# Mutating a nanobody against a bacterial PIN domain-containing protein

Target sequence: MRILLDTHVLLWSLGQPEHLPRDQRDTLCRRENEVYFSAASIWEIAIKTGLKRFGFNCRPDDIAAAARETGFTELPVLARQASQVAQLPPIHGDPFDRLLIAQAMTVRATFVTADAMLWRYGALVQVI

Starting nanobody (both chains numbered sequentially): EVQLVESGGGLVQAGGSLRLSCVASGIIDVGDEMAWYRQPPGNERDWVATIFDDDEEYADSVKGRFTVSRDNAKNTLYLQMNSLEPEDTATYYCWDQQENIWGQGTLVTVSS

Here is the predicted structure of the unmutated complex.
């Protein structure tokens, strides 16, 4: 199956896998699964590292490189995906999450997140 | 192109009932997941109910009064609204998750 990671799950999978449920860790390692990370997550990391919020100390280039070395596939942000954000239900306001969800819908991927609020976007959202 | 068309809205007295329909047209089947939203006058669009396969979820304000269902052979989503209250006055929209599209809405007015 296709899987798109939210930004926090991406960071945990690369550096703090003990924060992931065991079932989720096993799912990310299965060869039959295509695990994506979005360029939008790299952009989010760049912004938050520059603001030094929440003790972020990650270099975006290092995160992207580590994701590729782990076997995750980069998902570029396409204009069609970005435009689909306008059609999302008004469930919450985080622009990064809304873009990631629109990308997941467009490529028909399961969106894995720790944010329980996102379940209303649909069954494509897997809350861990 | 897929289009969703809602119908069945109208004027009803408090305590009454209405059944809304949302018909999907186009080349594709309706998605596995569909939802009803409503927009009260002057307010934002609020979630009402979701159907996914055999599962249904409802907003607390409508539980026990509204029932969502679908007929896949007709590509139609339904919302049965019972025990209507003036607070249920809104334009009702259907949403298809797979295509991320909305219908144009159908107005429900509940008078006291």
């Amino acid at each position: 199956m296709r899987i798109l990671l939210d930004t926090h799950v991406l960071l945990w999978s690369l550096g703090q896998p003990e924060h992931l449920p065991r079932d989720q860790r096993d799912t990310l390692c299965r060869r039959e699964n295509e695990v994506y990370f979005s360029a939008a997550s790299i952009w989010e990391i760049a912004i938050k590292t520059g603001l030094k919020r929440f003790g972020f100390n990650c270099r975006p280039d290092d995160i992207a490189a580590a994701a590729r070395e782990t076997g995750f596939t980069e998902l570029p942000v396409l204009a069609r995906q970005a435009s689909q954000v306008a059609q999302l239900p008004p469930i919450h306001g985080d622009p990064f999450d809304r873009l990631l969800i629109a990308q997941a819908m467009t490529v028909r991927a399961t969106f894995v997140t720790a944010d329980a609020m996102l379940w209303r976007y649909g069954a494509l959202v897997q809350v861990i | 192109e897929v289009q969703l068309v809602e119908s069945g809205g109208g004027l009803v007295q408090a305590g009454g009932s209405l059944r809304l329909s949302c018909v999907a047209s186009g080349i594709i089947d309706v998605g596995d997941e569909m939802a009803w939203y409503r927009q009260p006058p002057g307010n934002e669009r609020d979630w009402v109910a979701t159907i996914f396969d055999d599962d249904e979820e409802y907003a607390d304000s409508v539980k026990g009064r509204f029932t969502v269902s679908r007929d896949n052979a007709k590509n139609t989503l339904y919302l049965q609204m019972n025990s209507l209250e003036p607070e249920d006055t809104a334009t009702y929209y259907c949403w298809d998750q797979q295509e991320n599209i909305w219908g144009q809405g159908t107005l429900v007015t509940v008078s006291s």

All structures and binding effects here are computed predictions, plausible but unmeasured.

## Step 1

How does F52Y/E99L/N100G affect the starting nanobody?

Result: It ranks lower and is discarded, so the start remains the current lead. Binder N100 hydrogen-bonds to target Q84 and rests against Q87 and M105, which glycine's missing side chain cannot do. The variant has no reliable placement, leaving the cause uncertain.

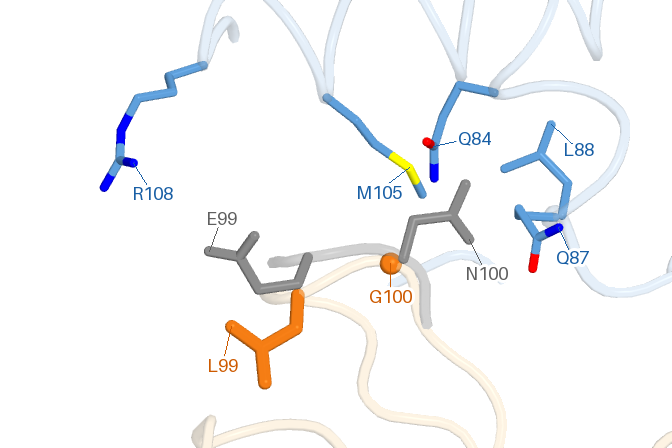
N100G and E99L near target Q84, M105 and R108, with old side chains gray, new ones orange and target residues blue. Each close-up shows one of several predicted models, with close polar atoms joined by dashes; the description keeps to bonds found in a majority of the models.

## Step 2

What follows from W95S/E99G/N100L, all in CDR3?

Result: A predicted loss, with no dependable pose. Binder W95 covers target P89 and M105, and serine probably offers too little nonpolar surface to replace it.

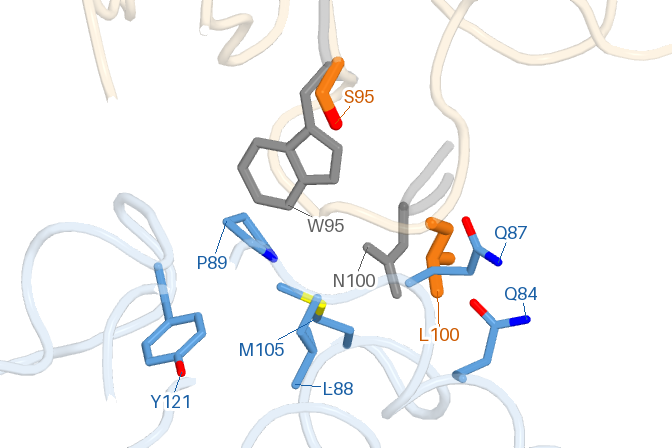
N100L and W95S overlaid on the earlier pose, near target Q84, P89 and M105.

## Step 3

How does E56T/Q97F/Q98D compare with the current lead?

Result: It scores below. Binder Q98 lies against target R108, where an acid seems reasonable, but docking becomes uncertain and the mutations cannot be judged separately.

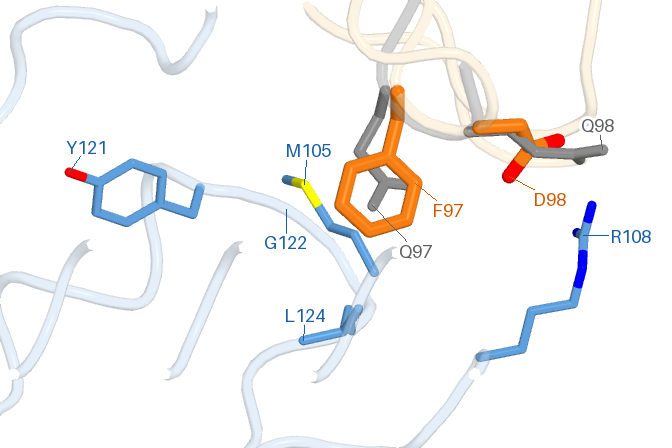
Q97F and Q98D near target M105, R108 and Y121.

## Step 4

What does E33D/Q98N/N100W do?

Result: It is predicted to be deleterious. It shortens the binder side chains meeting target G122 and R108 and puts a bulky ring where N100 bonds to target Q84. No clear pose emerges.

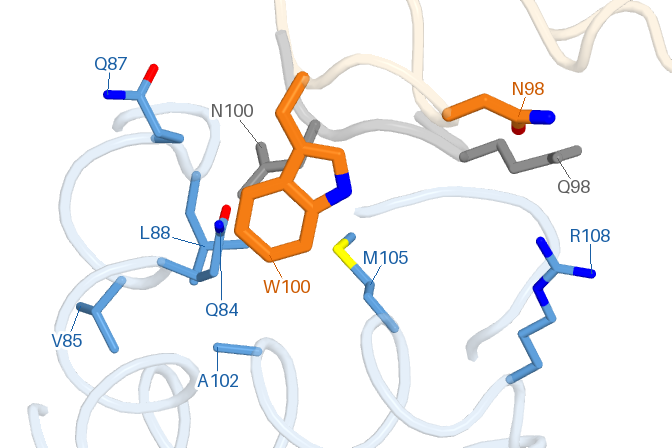
N100W and Q98N near target Q84, M105 and R108.

## Step 5

Where does F52H/Q97D/E99D rank?

Result: Lower, with an unresolved binding mode. Binder F52 touches target A123, while Q97 and E99 only graze the target, so the contacts explain little.

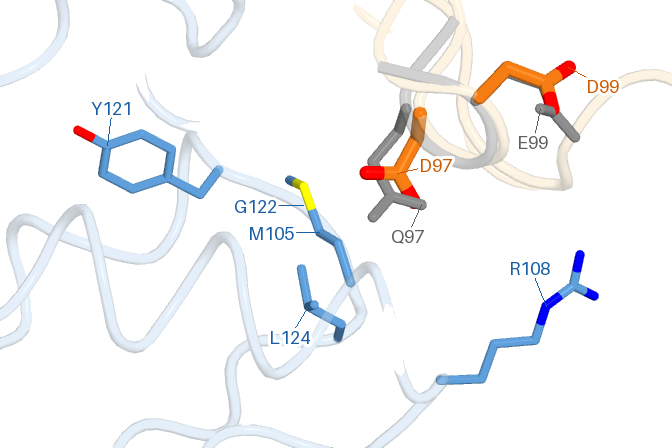
Q97D and E99D overlaid on the earlier pose, near target M105 and R108.

## Step 6

How does F52S/Q97L/N100S fare?

Result: It is predicted to bind more weakly and cannot be placed reliably. The small serines may give up packing against target A123 and M105.

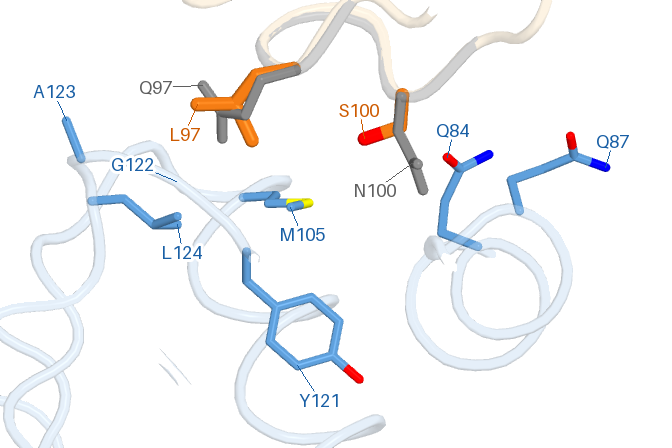
N100S and Q97L overlaid on the earlier pose, near target Q84, M105 and Y121.

## Step 7

What is the effect of F52Y/N100F?

Result: A predicted loss, without a trustworthy pose. Binder position 52 gains a hydroxyl near target A123, and position 100 loses the amide that bonds to target Q84. Either change, or their combination, could be responsible.

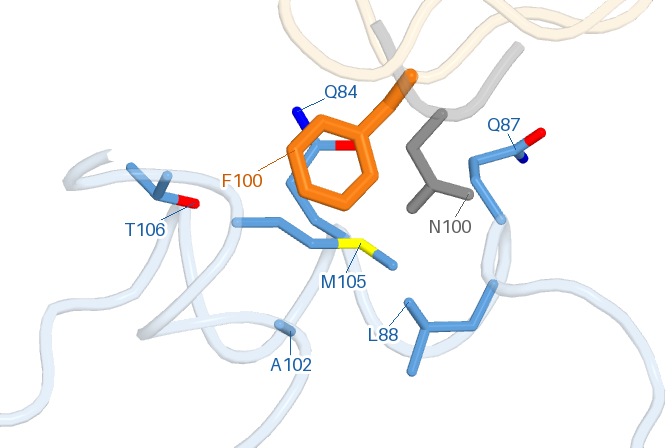
N100F near target Q84, Q87 and M105.

## Step 8

What happens with E33D/F52L in CDR1 and CDR2?

Result: It is predicted to be neutral, and the current lead stays. Binder D33 keeps the hydrogen bond to target A123's backbone, L52 contacts target G122 instead of A123, and binder Q97 settles against target L124. Similar chemistry apparently preserves the fit.

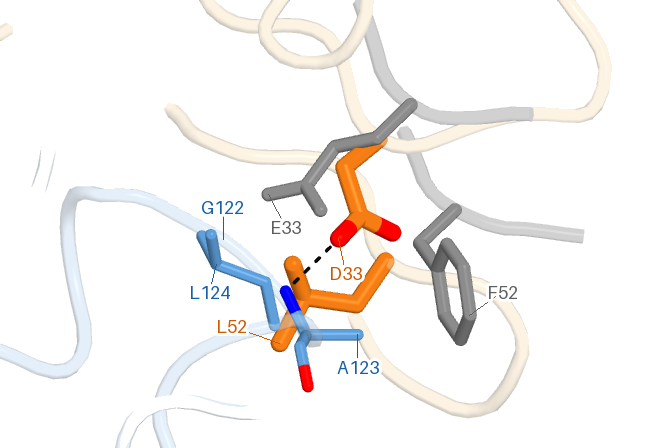
E33D and F52L near target G122, A123 and L124.

## Step 9

How does F52V/E99S/N100Y score?

Result: Below the current lead. Valine shrinks the side chain facing target A123, and tyrosine replaces the amide at target Q84, but the pose is too uncertain to interpret.

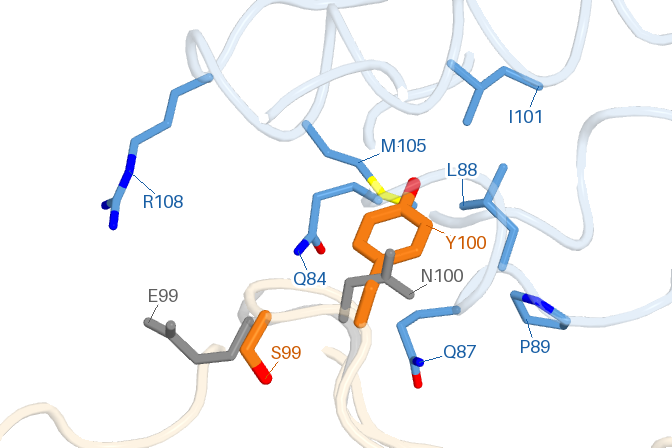
N100Y and E99S overlaid on the earlier pose, near target Q84, M105 and R108.

## Step 10

What comes of G31D/E57K/N100F?

Result: A predicted gain, making this the current lead. Binder F100 trades hydrogen bonds for packing against target Q84, Q87 and M105. Previously uninvolved positions join in: the backbone of binder D31 bonds to target R108, and K57 touches target A123.

The pose also shifts. Binder framework residues E44 and D46 form salt bridges with target R120, and Y37 bonds to target Y121's backbone. Binder E33 leaves target G122 and A123, and W95 leaves target P89. Since N100F also appears in step 7, its value probably depends on its companions.

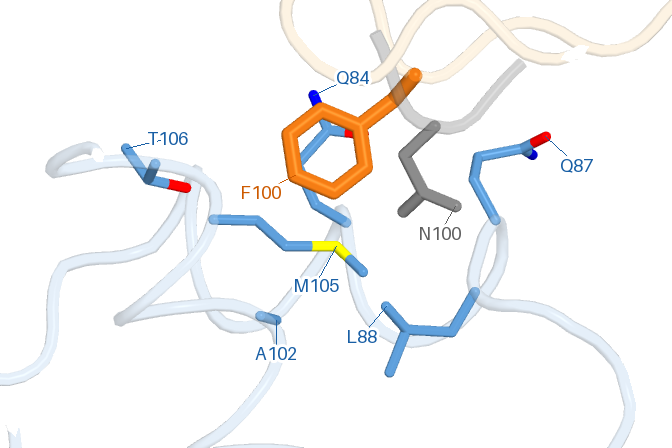
N100F near target Q84, Q87, M105 and T106.

## Step 11

How does the current lead respond to K57R/A59F/Q98V?

Result: With a large predicted loss and no settled pose. Larger side chains near target A123 and W119 may crowd that edge, while valine removes a polar partner from target R108.

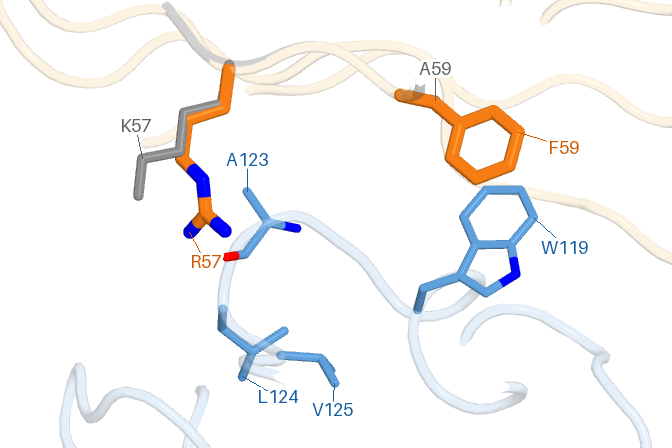
K57R and A59F overlaid on the earlier pose, near target W119 and A123.

## Step 12

Where does D31E/D32V/F100Y rank?

Result: Far lower, and its placement is unreliable. It alters CDR1 beside target R108 and adds a hydroxyl to the ring lying on target M105, where a polar tip may fit poorly.

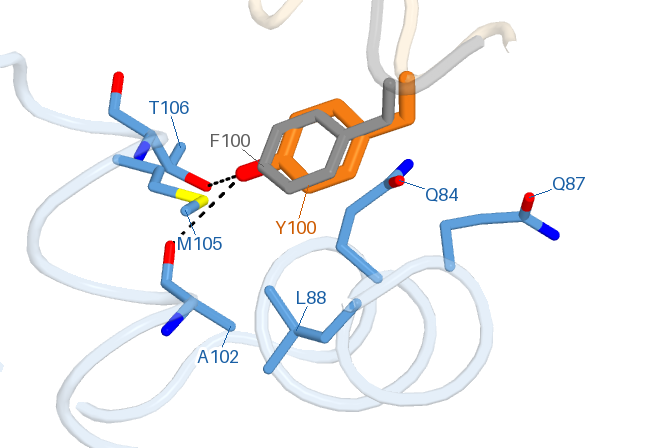
F100Y near target Q84, Q87 and M105.

## Step 13

What does D31G/Q98R/F100W do to predicted binding?

Result: It is predicted to bind much more weakly, with no convincing pose. Binder R98 could repel target R108, and tryptophan may outgrow F100's site. Reverting D31 could also loosen the loop that bonds to target R108.

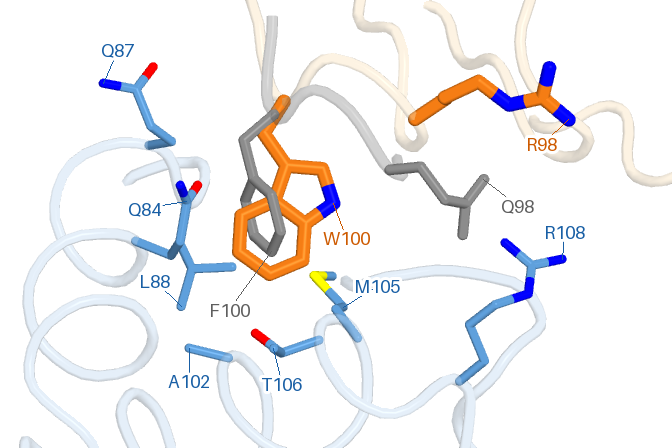
F100W and Q98R near target Q87, M105 and R108.

## Step 14

How does D32Q/Q98W fare?

Result: It ranks lower. Binder W98 still contacts target R108, but position 32 no longer brushes it and D31's bond to it disappears. Binder R45 also parts from target P90. Added bulk or lost negative charge may unsettle the fit.

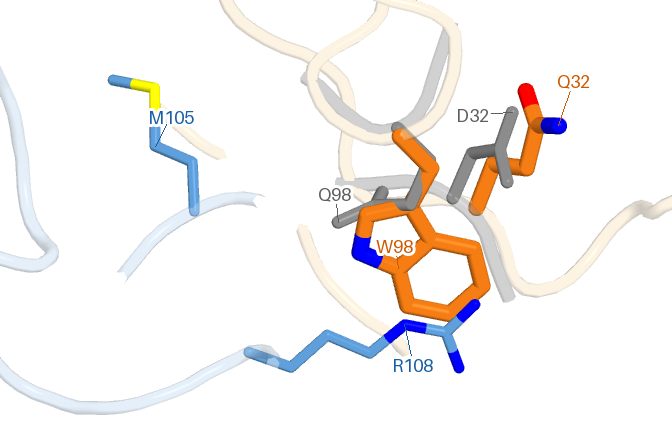
Q98W and D32Q near target M105 and R108.

## Step 15

What follows from E33D/F100Y?

Result: A large predicted loss, with docking unresolved. Binder E33 only skims target R108, whereas F100 sits against target Q84, Q87 and M105. Together with step 12, this casts suspicion on tyrosine's hydroxyl, although E33D is neutral only in the earlier background and could contribute here.

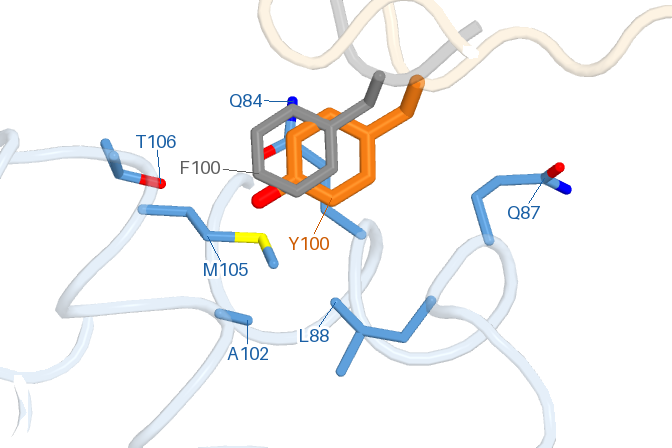
F100Y near target Q87, A102 and M105.

## Step 16

How does T50A/Q98Y compare?

Result: It scores far below the current lead and lacks a dependable pose. Alanine trims the side chain touching target A123, and tyrosine adds bulk at target R108; either could matter.

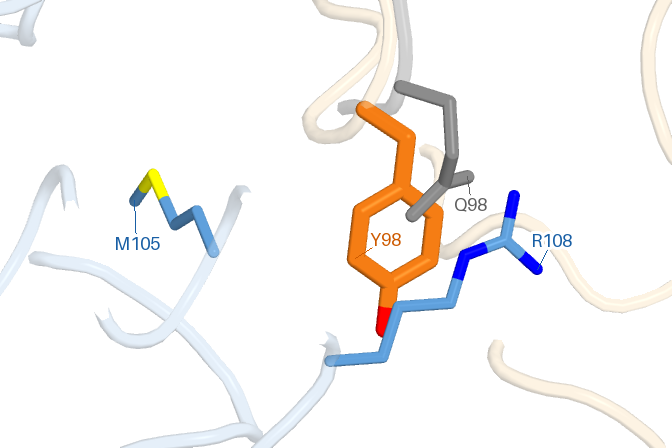
Q98Y near target M105 and R108.

## Step 17

What is the effect of E33I/Q98D?

Result: It is predicted to be strongly beneficial and becomes the current lead. Binder D98 turns simple contact with target R108 into a salt bridge, and I33 packs against that arginine, which E33 hardly reaches. Binder Q97 gains a hydrogen bond to target M105's backbone. Arginine's charged tip and hydrocarbon stem plausibly suit this pairing. Q98D also features in step 3, so context probably matters.

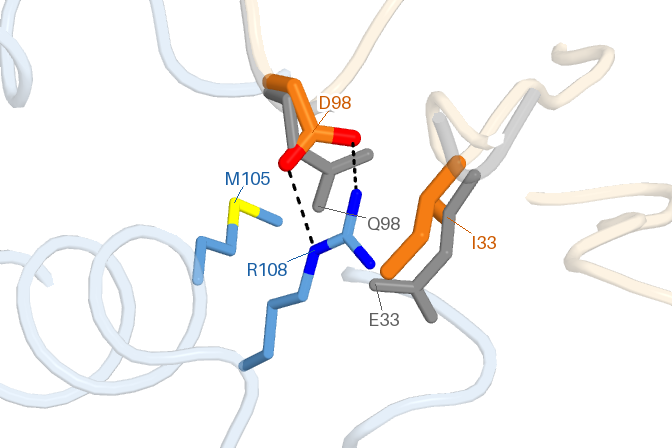
Q98D and E33I near target M105 and R108.

## Step 18

Where does D29I/F52Q/Q97E rank?

Result: Higher, so it is kept. Binder position 29 makes no lasting contact before or after. Position 52, now off the target as phenylalanine, grazes target R108 as glutamine. Binder E97 stays against target M105 but loses the backbone hydrogen bond. These contacts do not explain the predicted gain.

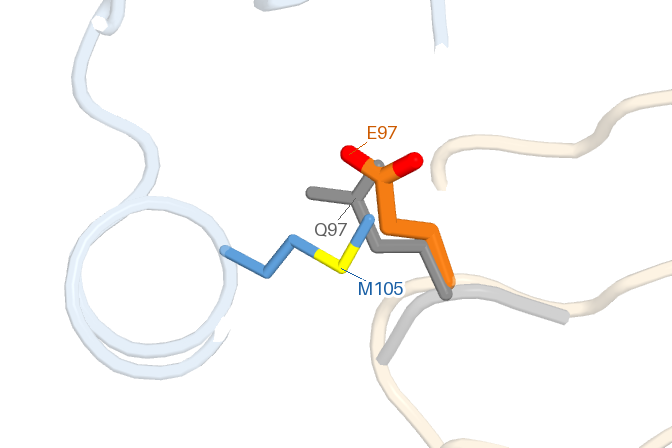
Q97E near target M105.

## The final design

The best design combines steps 10, 17 and 18, ranks far above the start and has a confidently predicted interface.

Final sequence: EVQLVESGGGLVQAGGSLRLSCVASGIIIVDDIMAWYRQPPGNERDWVATIQDDDEKYADSVKGRFTVSRDNAKNTLYLQMNSLEPEDTATYYCWDEDEFIWGQGTLVTVSS

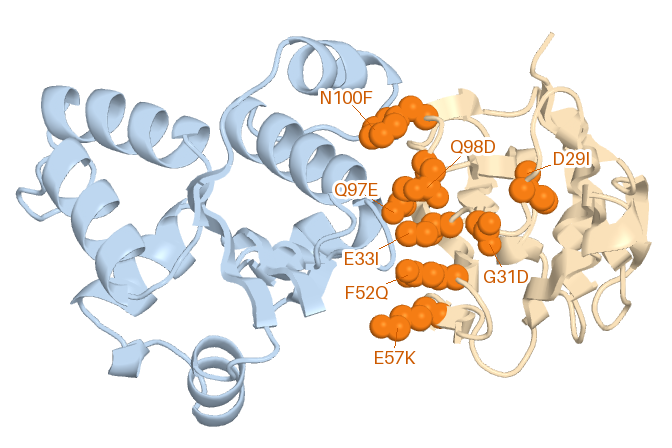
The final complex, with target pale blue, binder pale orange and side chains that differ from the start as orange spheres.

## What this target wants from a binder

Because mutations come in groups, individual preferences are inferences. The predictions favor surrounding target R108 with a short acid at binder position 98, a nonpolar side chain at 33 and the backbone of D31. They favor phenylalanine at 100 against target Q84, Q87 and M105, with binder W95 and E97 alongside.

The framework carries much of the remaining modelled interface. Acidic E44 and D46 pair with target R120, while aromatic Y37 and W102 cover target P89 and bond to the target backbone. Binder W47 lies across target W119, G122 and A123, and binder T50 and K57 also meet A123.

In this pose, the predictions disfavor variants with tyrosine or tryptophan at binder position 100, basic, aromatic or nonpolar residues at 98, or added bulk at 57 and 59.